Nanobody mutants against an excisionase family DNA-binding protein

The target, an excisionase family DNA-binding protein from an Actinomycetes bacterium: MSERQITEWLSSGDAAELLGIGTRTLYRFIDEGRLPAYRFGRVIRLQRHEVESFVSSCRIEPGSLDHLHPELAVTEISQIASSAM

The starting nanobody, numbered sequentially along its chain: QVQLVESGGGSVQAGGSLRLSCAASGNTSLLFLMGWFRQGPGKEREGVASINWDDGSTYYTDSVKGRFTISQDNAKNTIYLQMNSLKPEDTAMYFCAGTFEEFSDPLNPDNYFYWGRGTQVTVSS

Modelled complex:
């Protein structure tokens, strides 16, 4: 049995569904160069593994939004930690 | 990011002509299909004409066939809509739009993702 890298091609709609986003947002990510995509004639396709790798790059580290809500960021972190316990 | 800017709107008497322009900027090499859409008073936005950026194929809604012509100038990253024999029912805000790939309905606004702010066309009796 071999472990094969099977390229699974996704349509733009399937990729958006996988990410739980609208196709407009998907196209924005492609336009920004953040999400790889491939033009096959009249359509575009995405590789599943590249879409999944994109998810990893989108992770918001806990506390990285403190600059938007500095007064609440410490409290929210404490509340989240308490709730998780 | 793709940006679209319309121009050429205005007021004209019925039977007159106008030419709309839409200049595309940004990452325009990703555009595949561009089009013109319009929204009249109290109406839904509807497709008017679209053009395949690569091969120049065109699509028109029935009410404008023979009167409107969509065209492109790839050197200027611009599409045009030549509107002849204008009628009062052509009065609308006209929007330029673009998308990355072909869909089964090239005049369905839900398939377009980049939009201009629109240019007003008013046709008086």
């Amino acid at each position: 049995m071999s472990e094969r890298q099977i390229t699974e091609w996704l349509s733009s709609g399937d990729a958006a569904e996988l990410l739980g986003i609208g196709t407009r947002t998907l196209y924005r990510f492609i336009d920004e160069g953040r999400l790889p995509a491939y033009r096959f004639g009249r359509v575009i396709r995405l590789q599943r593994h590249e879409v999944e790798s994109f998810v990893s790059s989108c992770r918001i580290e806990p506390g990285s939004l403190d600059h938007l809500h500095p007064e609440l960021a410490v409290t929210e972190i404490s509340q989240i930690a308490s709730s998780a316990m | 990011q793709v940006q679209l800017v319309e121009s050429g709107g205005g007021s004209v008497q019925a039977g007159g002509s106008l030419r709309l322009s839409c200049a595309a900027s940004g990452n325009t090499s990703l555009l595949f299909l561009m089009g013109w859409f319009r929204q009249g008073p109290g109406k839904e936005r509807e497709g008017v004409a679209s053009i395949n950026w690569d091969d120049g194929s065109t699509y028109y809604t029935d009410s404008v066939k023979g009167r409107f012509t969509i065209s492109q100038d790839n050197a200027k990253n611009t599409i045009y809509l030549q509107m002849n024999s204008l009628k009062p029912e052509d009065t609308a805000m006209y929007f330029c739009a673009g998308t990355f790939e072909e869909f089964s309905d090239p005049l369905n606004p839900d398939n377009y993702f980049y939009w201009g702010r629109g240019t007003q066309v008013t046709v008086s009796s």

Every structure and binding outcome here is a computed prediction, not a measurement.

1. Q: The binder's Ser29, in CDR1, has no known contacts because the starting complex cannot be modelled reliably. Is Ser29→Gly predicted to make the binder stickier? A: No, about equally sticky, and its placement stays uncertain. The parent sequence, meaning the best design so far, is unchanged.

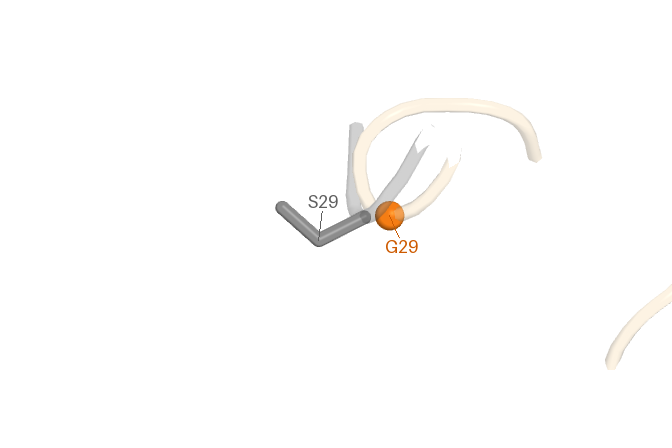
Ser29→Gly, with no target residue near enough to draw; close-ups show old side chains in gray, new ones in orange and target residues in blue. In every panel, a dashed line is a polar contact in that particular model; the text goes by what most predictions agree on, which may be fewer bonds.

2. Q: The binder's Glu101, in CDR3, also lacks known partners. How does Glu101→Asp change predicted affinity? A: It probably lowers it, so Glu stays. Asp keeps the charge with less reach, but there is no dependable pose to explain the drop.

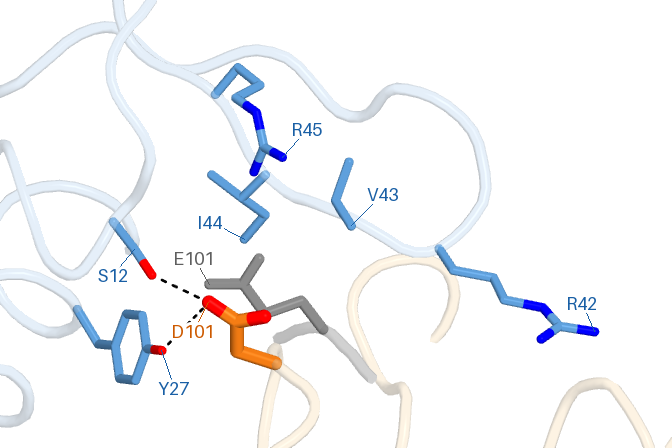
Glu101→Asp with target Ser12, Tyr27 and Arg42 through Arg45.

3. Q: The binder's Thr99, in CDR3, is equally hard to place. How should Thr99→Trp rank against the parent sequence in predicted binding? A: About level. The large ring leaves the docking unresolved, and the replacement is not kept.

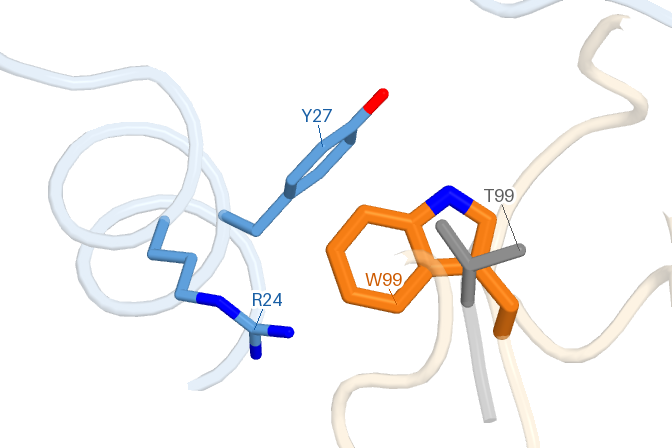
Thr99→Trp with target Arg24 and Tyr27.

4. Q: The binder's Asn52, in CDR2, has no established contacts either. Up, down or flat: predicted binding after Asn52→Tyr? A: Up, and this mutant becomes the parent sequence. A credible pose emerges, with Tyr52 against Arg42 in a target loop. Aromatic rings pair well with arginine's flat, charged end, which may help anchor the binder.

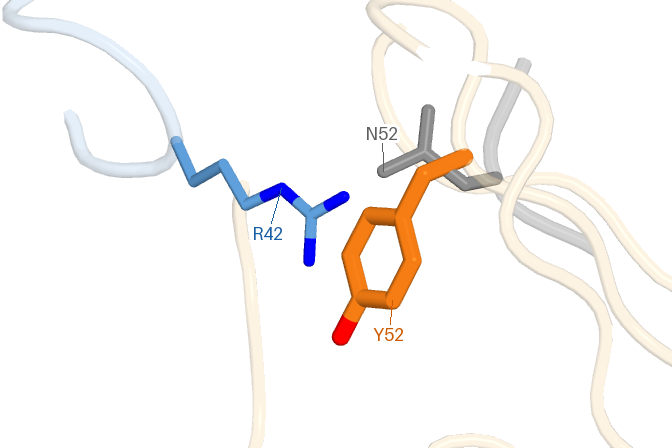
Asn52→Tyr with target Arg42.

5. Q: The binder's Glu101 now hydrogen-bonds to target Ser12, Tyr27 and the Ile44 backbone, and rests against Val43 and Ile44. Would Glu101→Gln be expected to raise or lower binding? A: Lower it, most likely, so Glu stays. The pose becomes uncertain again. Gln is similar in size but neutral, suggesting that this site prefers a charged hydrogen-bond acceptor.

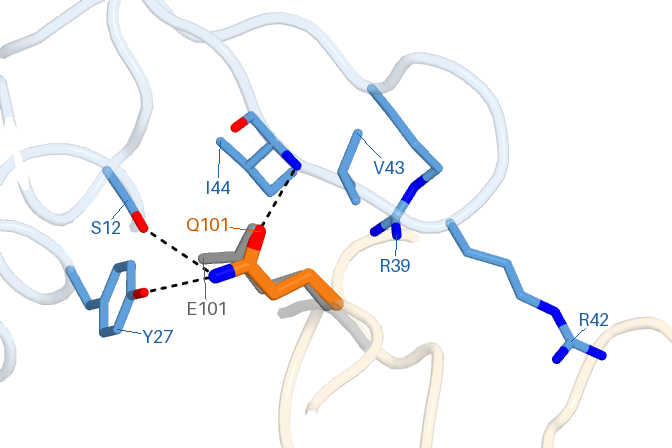
Glu101→Gln with target Ser12, Tyr27, Arg39 and Arg42 through Ile44.

6. Q: In the binder's CDR3, Phe100 lies against target Tyr27, Ile30 and Ile44, its backbone hydrogen-bonded to Arg39, while Phe103 grazes Tyr27. Is the mutant with Phe100→Met and Phe103→Met predicted to hold on more tightly? A: Seemingly yes, and both replacements carry forward. Met100 trades target Ile44 for Asp31 while keeping its other contacts, and Met103 settles against Tyr27. Flexible side chains may fit this helix better than rigid rings, though neither replacement can be credited alone.

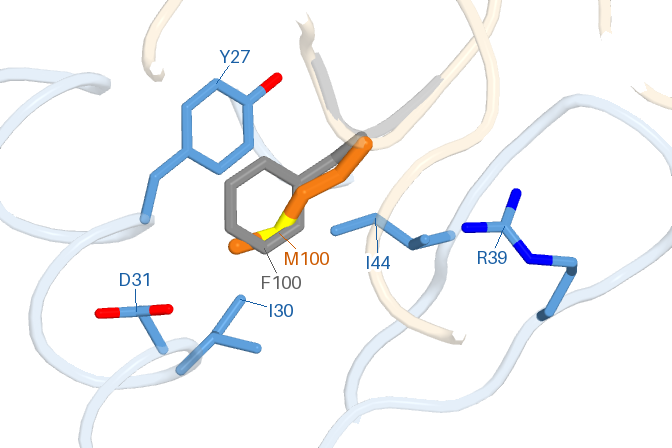
Phe100→Met with target Tyr27, Ile30, Asp31, Arg39 and Ile44.

7. Q: The binder's Phe32, in CDR1, presses against target Arg39 and Arg42. Is Phe32→Ala predicted to make the binder stickier? A: Yes, stickier, and it joins the parent sequence. Ala32 only brushes those arginines, and binder Glu102 loses its salt bridge to Arg42. However, the backbones of binder Ser29 and Leu30 now hydrogen-bond to Arg39, and Glu101 nestles against target Tyr27. Removing the ring plausibly lets CDR1 sit closer.

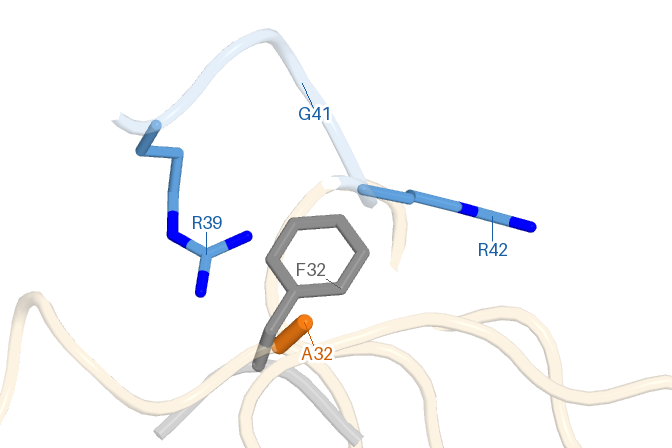
Phe32→Ala with target Arg39, Gly41 and Arg42.

8. Q: The binder's Leu31, in CDR1, just grazes target Arg39. How does Leu31→Phe change predicted affinity? A: It probably lowers it, so Leu stays. The ring is no more engaged with Arg39. Binder Val2 and Ala32 gain packing, but Met100 loses target Asp31, and binder Phe113 loses Arg28 and Asp31. The replacement may disturb how CDR3 is seated.

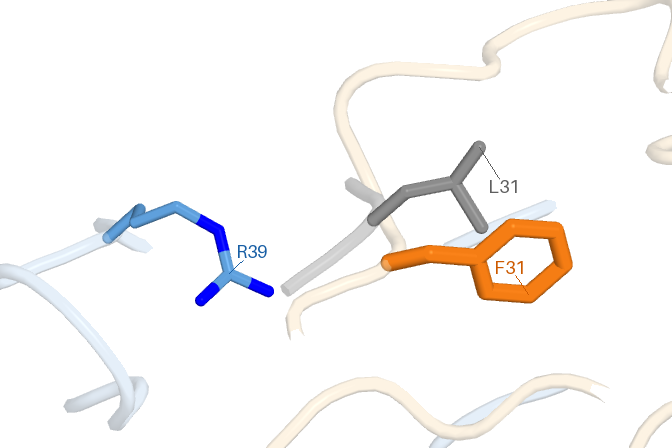
Leu31→Phe with target Arg39.

9. Q: The binder's Tyr52 leans on target Arg42. How should Tyr52→Val rank against the parent sequence in predicted binding? A: Below it, and Tyr remains. Val still contacts Arg42, and binder Ser57 and Tyr59 gain hydrogen bonds to it, but binder Asp54 no longer packs there. A broad aromatic face probably positions the arginine better than a small branched side chain.

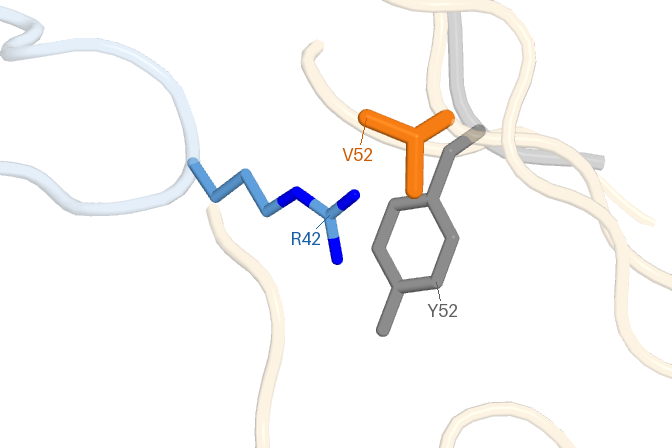
Tyr52→Val with target Arg42.

10. Q: The binder's Asp54, in CDR2, lies against target Arg42 and forms a salt bridge with it. Up, down or flat: predicted binding after Asp54→Asn? A: Down, so Asp stays. Asn only skims target Gly41 and Arg42, although binder Ser57 picks up a hydrogen bond to the arginine. With shape nearly unchanged, the missing charge is the likely cause.

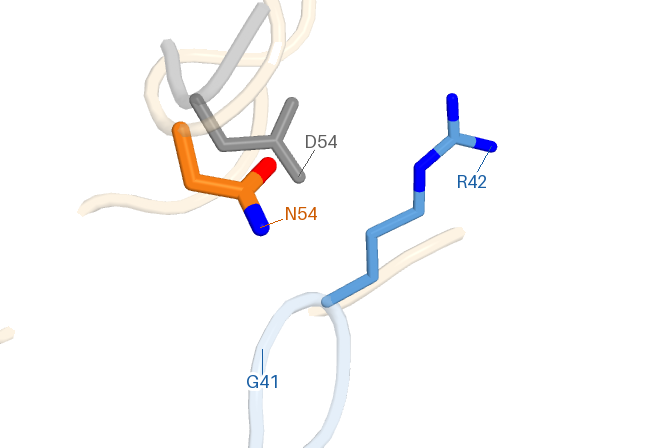
Asp54→Asn with target Gly41 and Arg42.

11. Q: The binder's Glu101 is tucked against target Tyr27, Val43 and Ile44, hydrogen-bonding to Ser12, Tyr27 and the Ile44 backbone. Would Glu101→Ile be expected to raise or lower binding? A: Lower it, most likely by a lot, so Glu is retained. No reliable pose survives. Despite the greasy neighbours, the site seems to need hydrogen bonds that Ile's side chain cannot make.

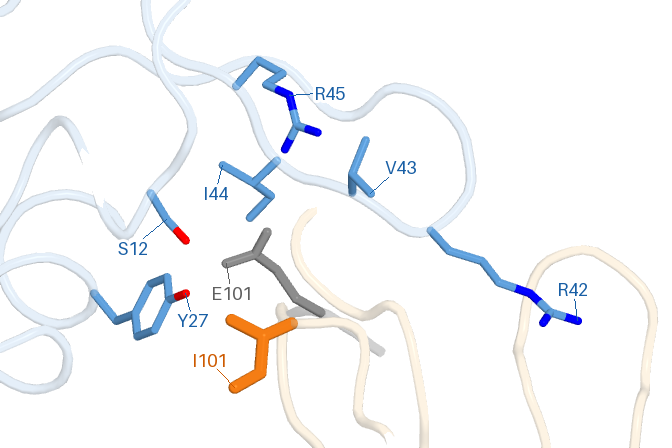
Glu101→Ile with target Ser12, Tyr27 and Arg42 through Arg45.

12. Q: The binder's Ala32 brushes target Arg39 and Arg42, while its CDR3 residue Glu102 lies along Arg42 and Val43, bonding backbone to backbone with Arg42. Is the mutant with Ala32→Thr and Glu102→Met predicted to hold on more tightly? A: Seemingly not; its grip loosens, and neither is kept. Thr32 hydrogen-bonds to Arg39 and meets Arg42, while Met102 preserves the old contacts, so contacts do not explain the decline. Added bulk or lost charge could be responsible.

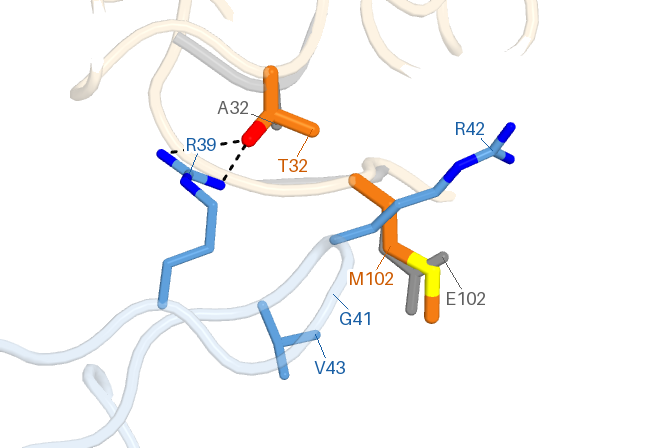
Ala32→Thr and Glu102→Met with target Arg39 and Gly41 through Val43.

13. Q: The binder's Leu30 hydrogen-bonds through its backbone to target Arg39, and its Asp54 pairs with Arg42. Are Leu30→Ile and Asp54→Tyr together predicted to make the binder stickier? A: No, far less sticky, and both are dropped. The binder's Ile30 keeps the backbone bond and reaches target Asp31, while Tyr54 contacts Arg39 instead of Arg42. Binder Ser29 loses its bond to Arg39, and Phe113 leaves Asp31. The missing salt bridge probably contributes, but the effects cannot be separated.

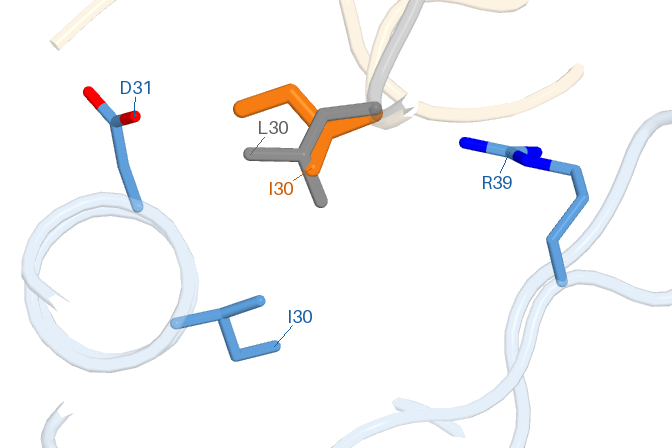
The binder's Leu30→Ile with target Ile30, Asp31 and Arg39.

14. Q: The binder's Phe113, in CDR3, spans Arg24, Tyr27, Arg28 and Asp31 on a target helix. How does Phe113→Gly change predicted affinity? A: It probably lowers it sharply, so Phe stays. Only a faint contact with Arg24 remains. The ring apparently supplies important packing across this helix face, and glycine may also loosen the loop.

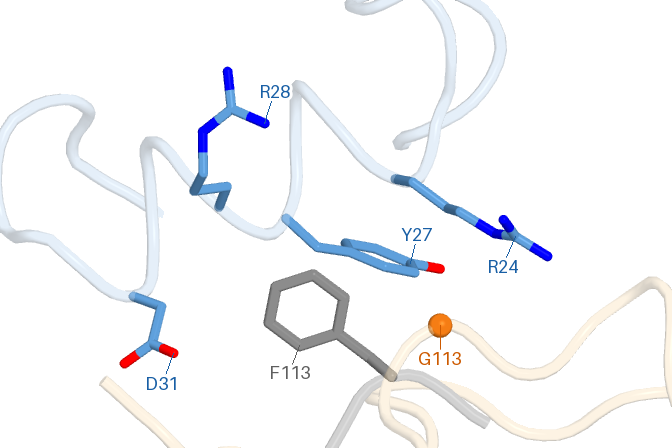
Phe113→Gly with target Arg24, Tyr27, Arg28 and Asp31.

15. Q: The binder's Met100 covers target Tyr27, Ile30 and Asp31, beside the patch under Phe113. How should the mutant with Met100→Tyr and Phe113→Met rank in predicted binding? A: Far below the parent sequence, which stands. Tyr100 keeps Tyr27 and the backbone bond to Arg39, but exchanges target Ile30 and Asp31 for Ile44. Met113 gains a backbone bond to Arg24 yet misses Arg28 and Asp31, and binder Tyr114 stops packing against Asp31. Poorer coverage of the helix is a plausible cause, whichever replacement drives it.

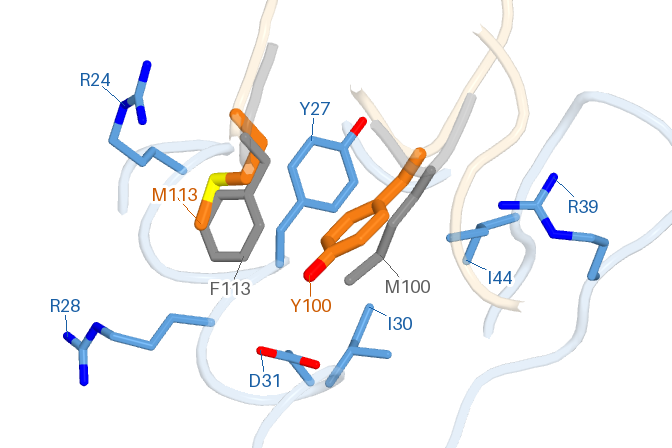
Met100→Tyr and Phe113→Met with target Arg24, Tyr27, Arg28, Ile30, Asp31, Arg39 and Ile44.

16. Q: The binder's Asp54 pairs with target Arg42, and its Glu101 bonds to Ser12, Tyr27 and the Ile44 backbone. Up, down or flat: predicted binding after Asp54→Ala and Glu101→Gln? A: Far down, and both acids stay. Ala54 has no lasting target contact. Gln101 keeps the hydrogen bonds here, but no longer packs against Tyr27 or Ile44. Neutralizing either position alone also lowered predicted binding, so both charges probably matter.

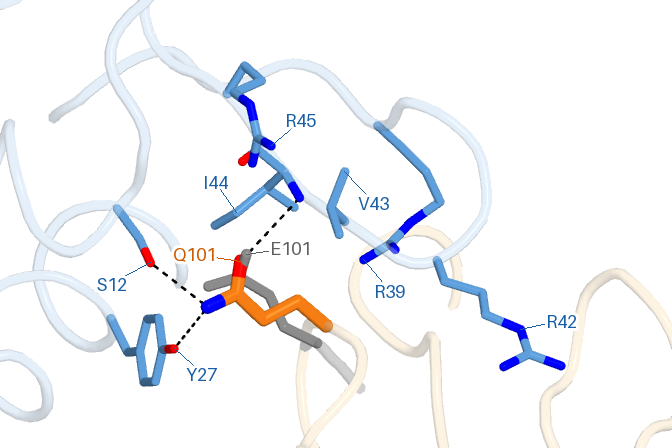
Glu101→Gln with target Ser12, Tyr27, Arg39 and Arg42 through Arg45.

17. Q: The binder's Leu31 makes only glancing contact with target Arg39. Would Leu31→Gly be expected to raise or lower binding? A: Lower it, most likely, so Leu stays. Gly still skims Arg39, but binder Phe113 loses target Arg24. Since both Phe and Gly here cost Phe113 some packing, Leu may be the right size to support the binding loops.

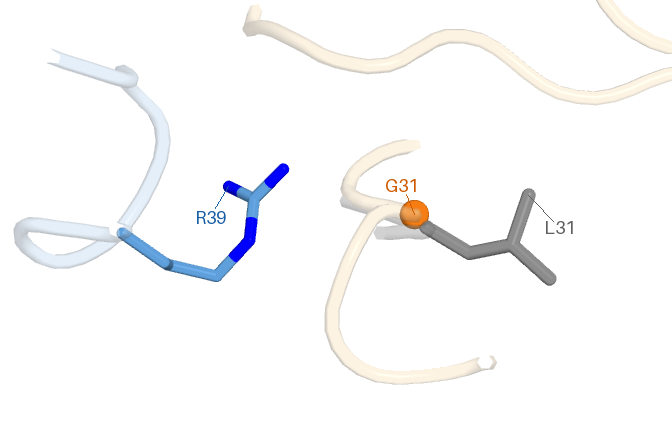
Leu31→Gly with target Arg39.

The best design overall is mutant 7, carrying Phe32→Ala, Asn52→Tyr, Phe100→Met and Phe103→Met. It has a confidently modelled interface and is predicted to bind far better than the start.

Its sequence: QVQLVESGGGSVQAGGSLRLSCAASGNTSLLALMGWFRQGPGKEREGVASIYWDDGSTYYTDSVKGRFTISQDNAKNTIYLQMNSLKPEDTAMYFCAGTMEEMSDPLNPDNYFYWGRGTQVTVSS

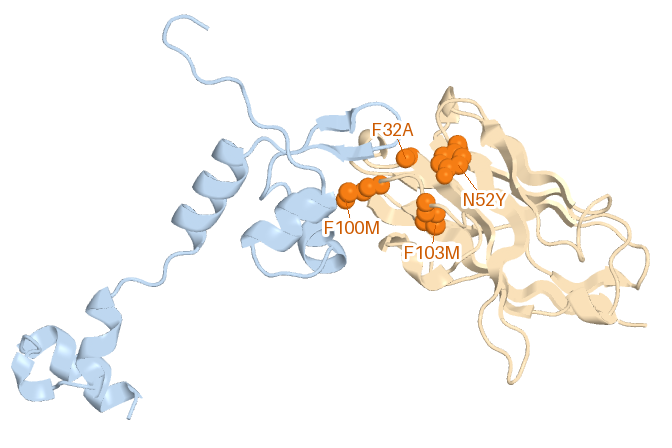
The whole final complex, with the target in pale blue, the binder in pale orange and side chains that differ from the start as orange spheres.

So what does this target want? The predictions favor a full-length acid at binder position 101, where Glu reaches target Ser12, Tyr27 and the Ile44 backbone. Around target Arg42, they favor an aromatic ring at binder position 52 and a negative charge at 54, with Asp55 adding a salt bridge and Glu102 pairing through its backbone.

On the target helix from Arg24 to Asp31, the predictions favor a broad hydrophobic side chain such as the binder's Phe113. Flexible Met100 also appears to suit it, though that position was only changed alongside others. Binder Gln1, Val2 and Tyr114 gather around target Asp31. In CDR1, small Ala32 seems to let the backbone reach target Arg39, with Leu31 in support.

The changes to avoid, by these predictions, are shortening or neutralizing the binder's Glu101, neutralizing Asp54, losing the rings at 52 or 113, putting a bulky ring at 32, and making position 31 much larger or smaller.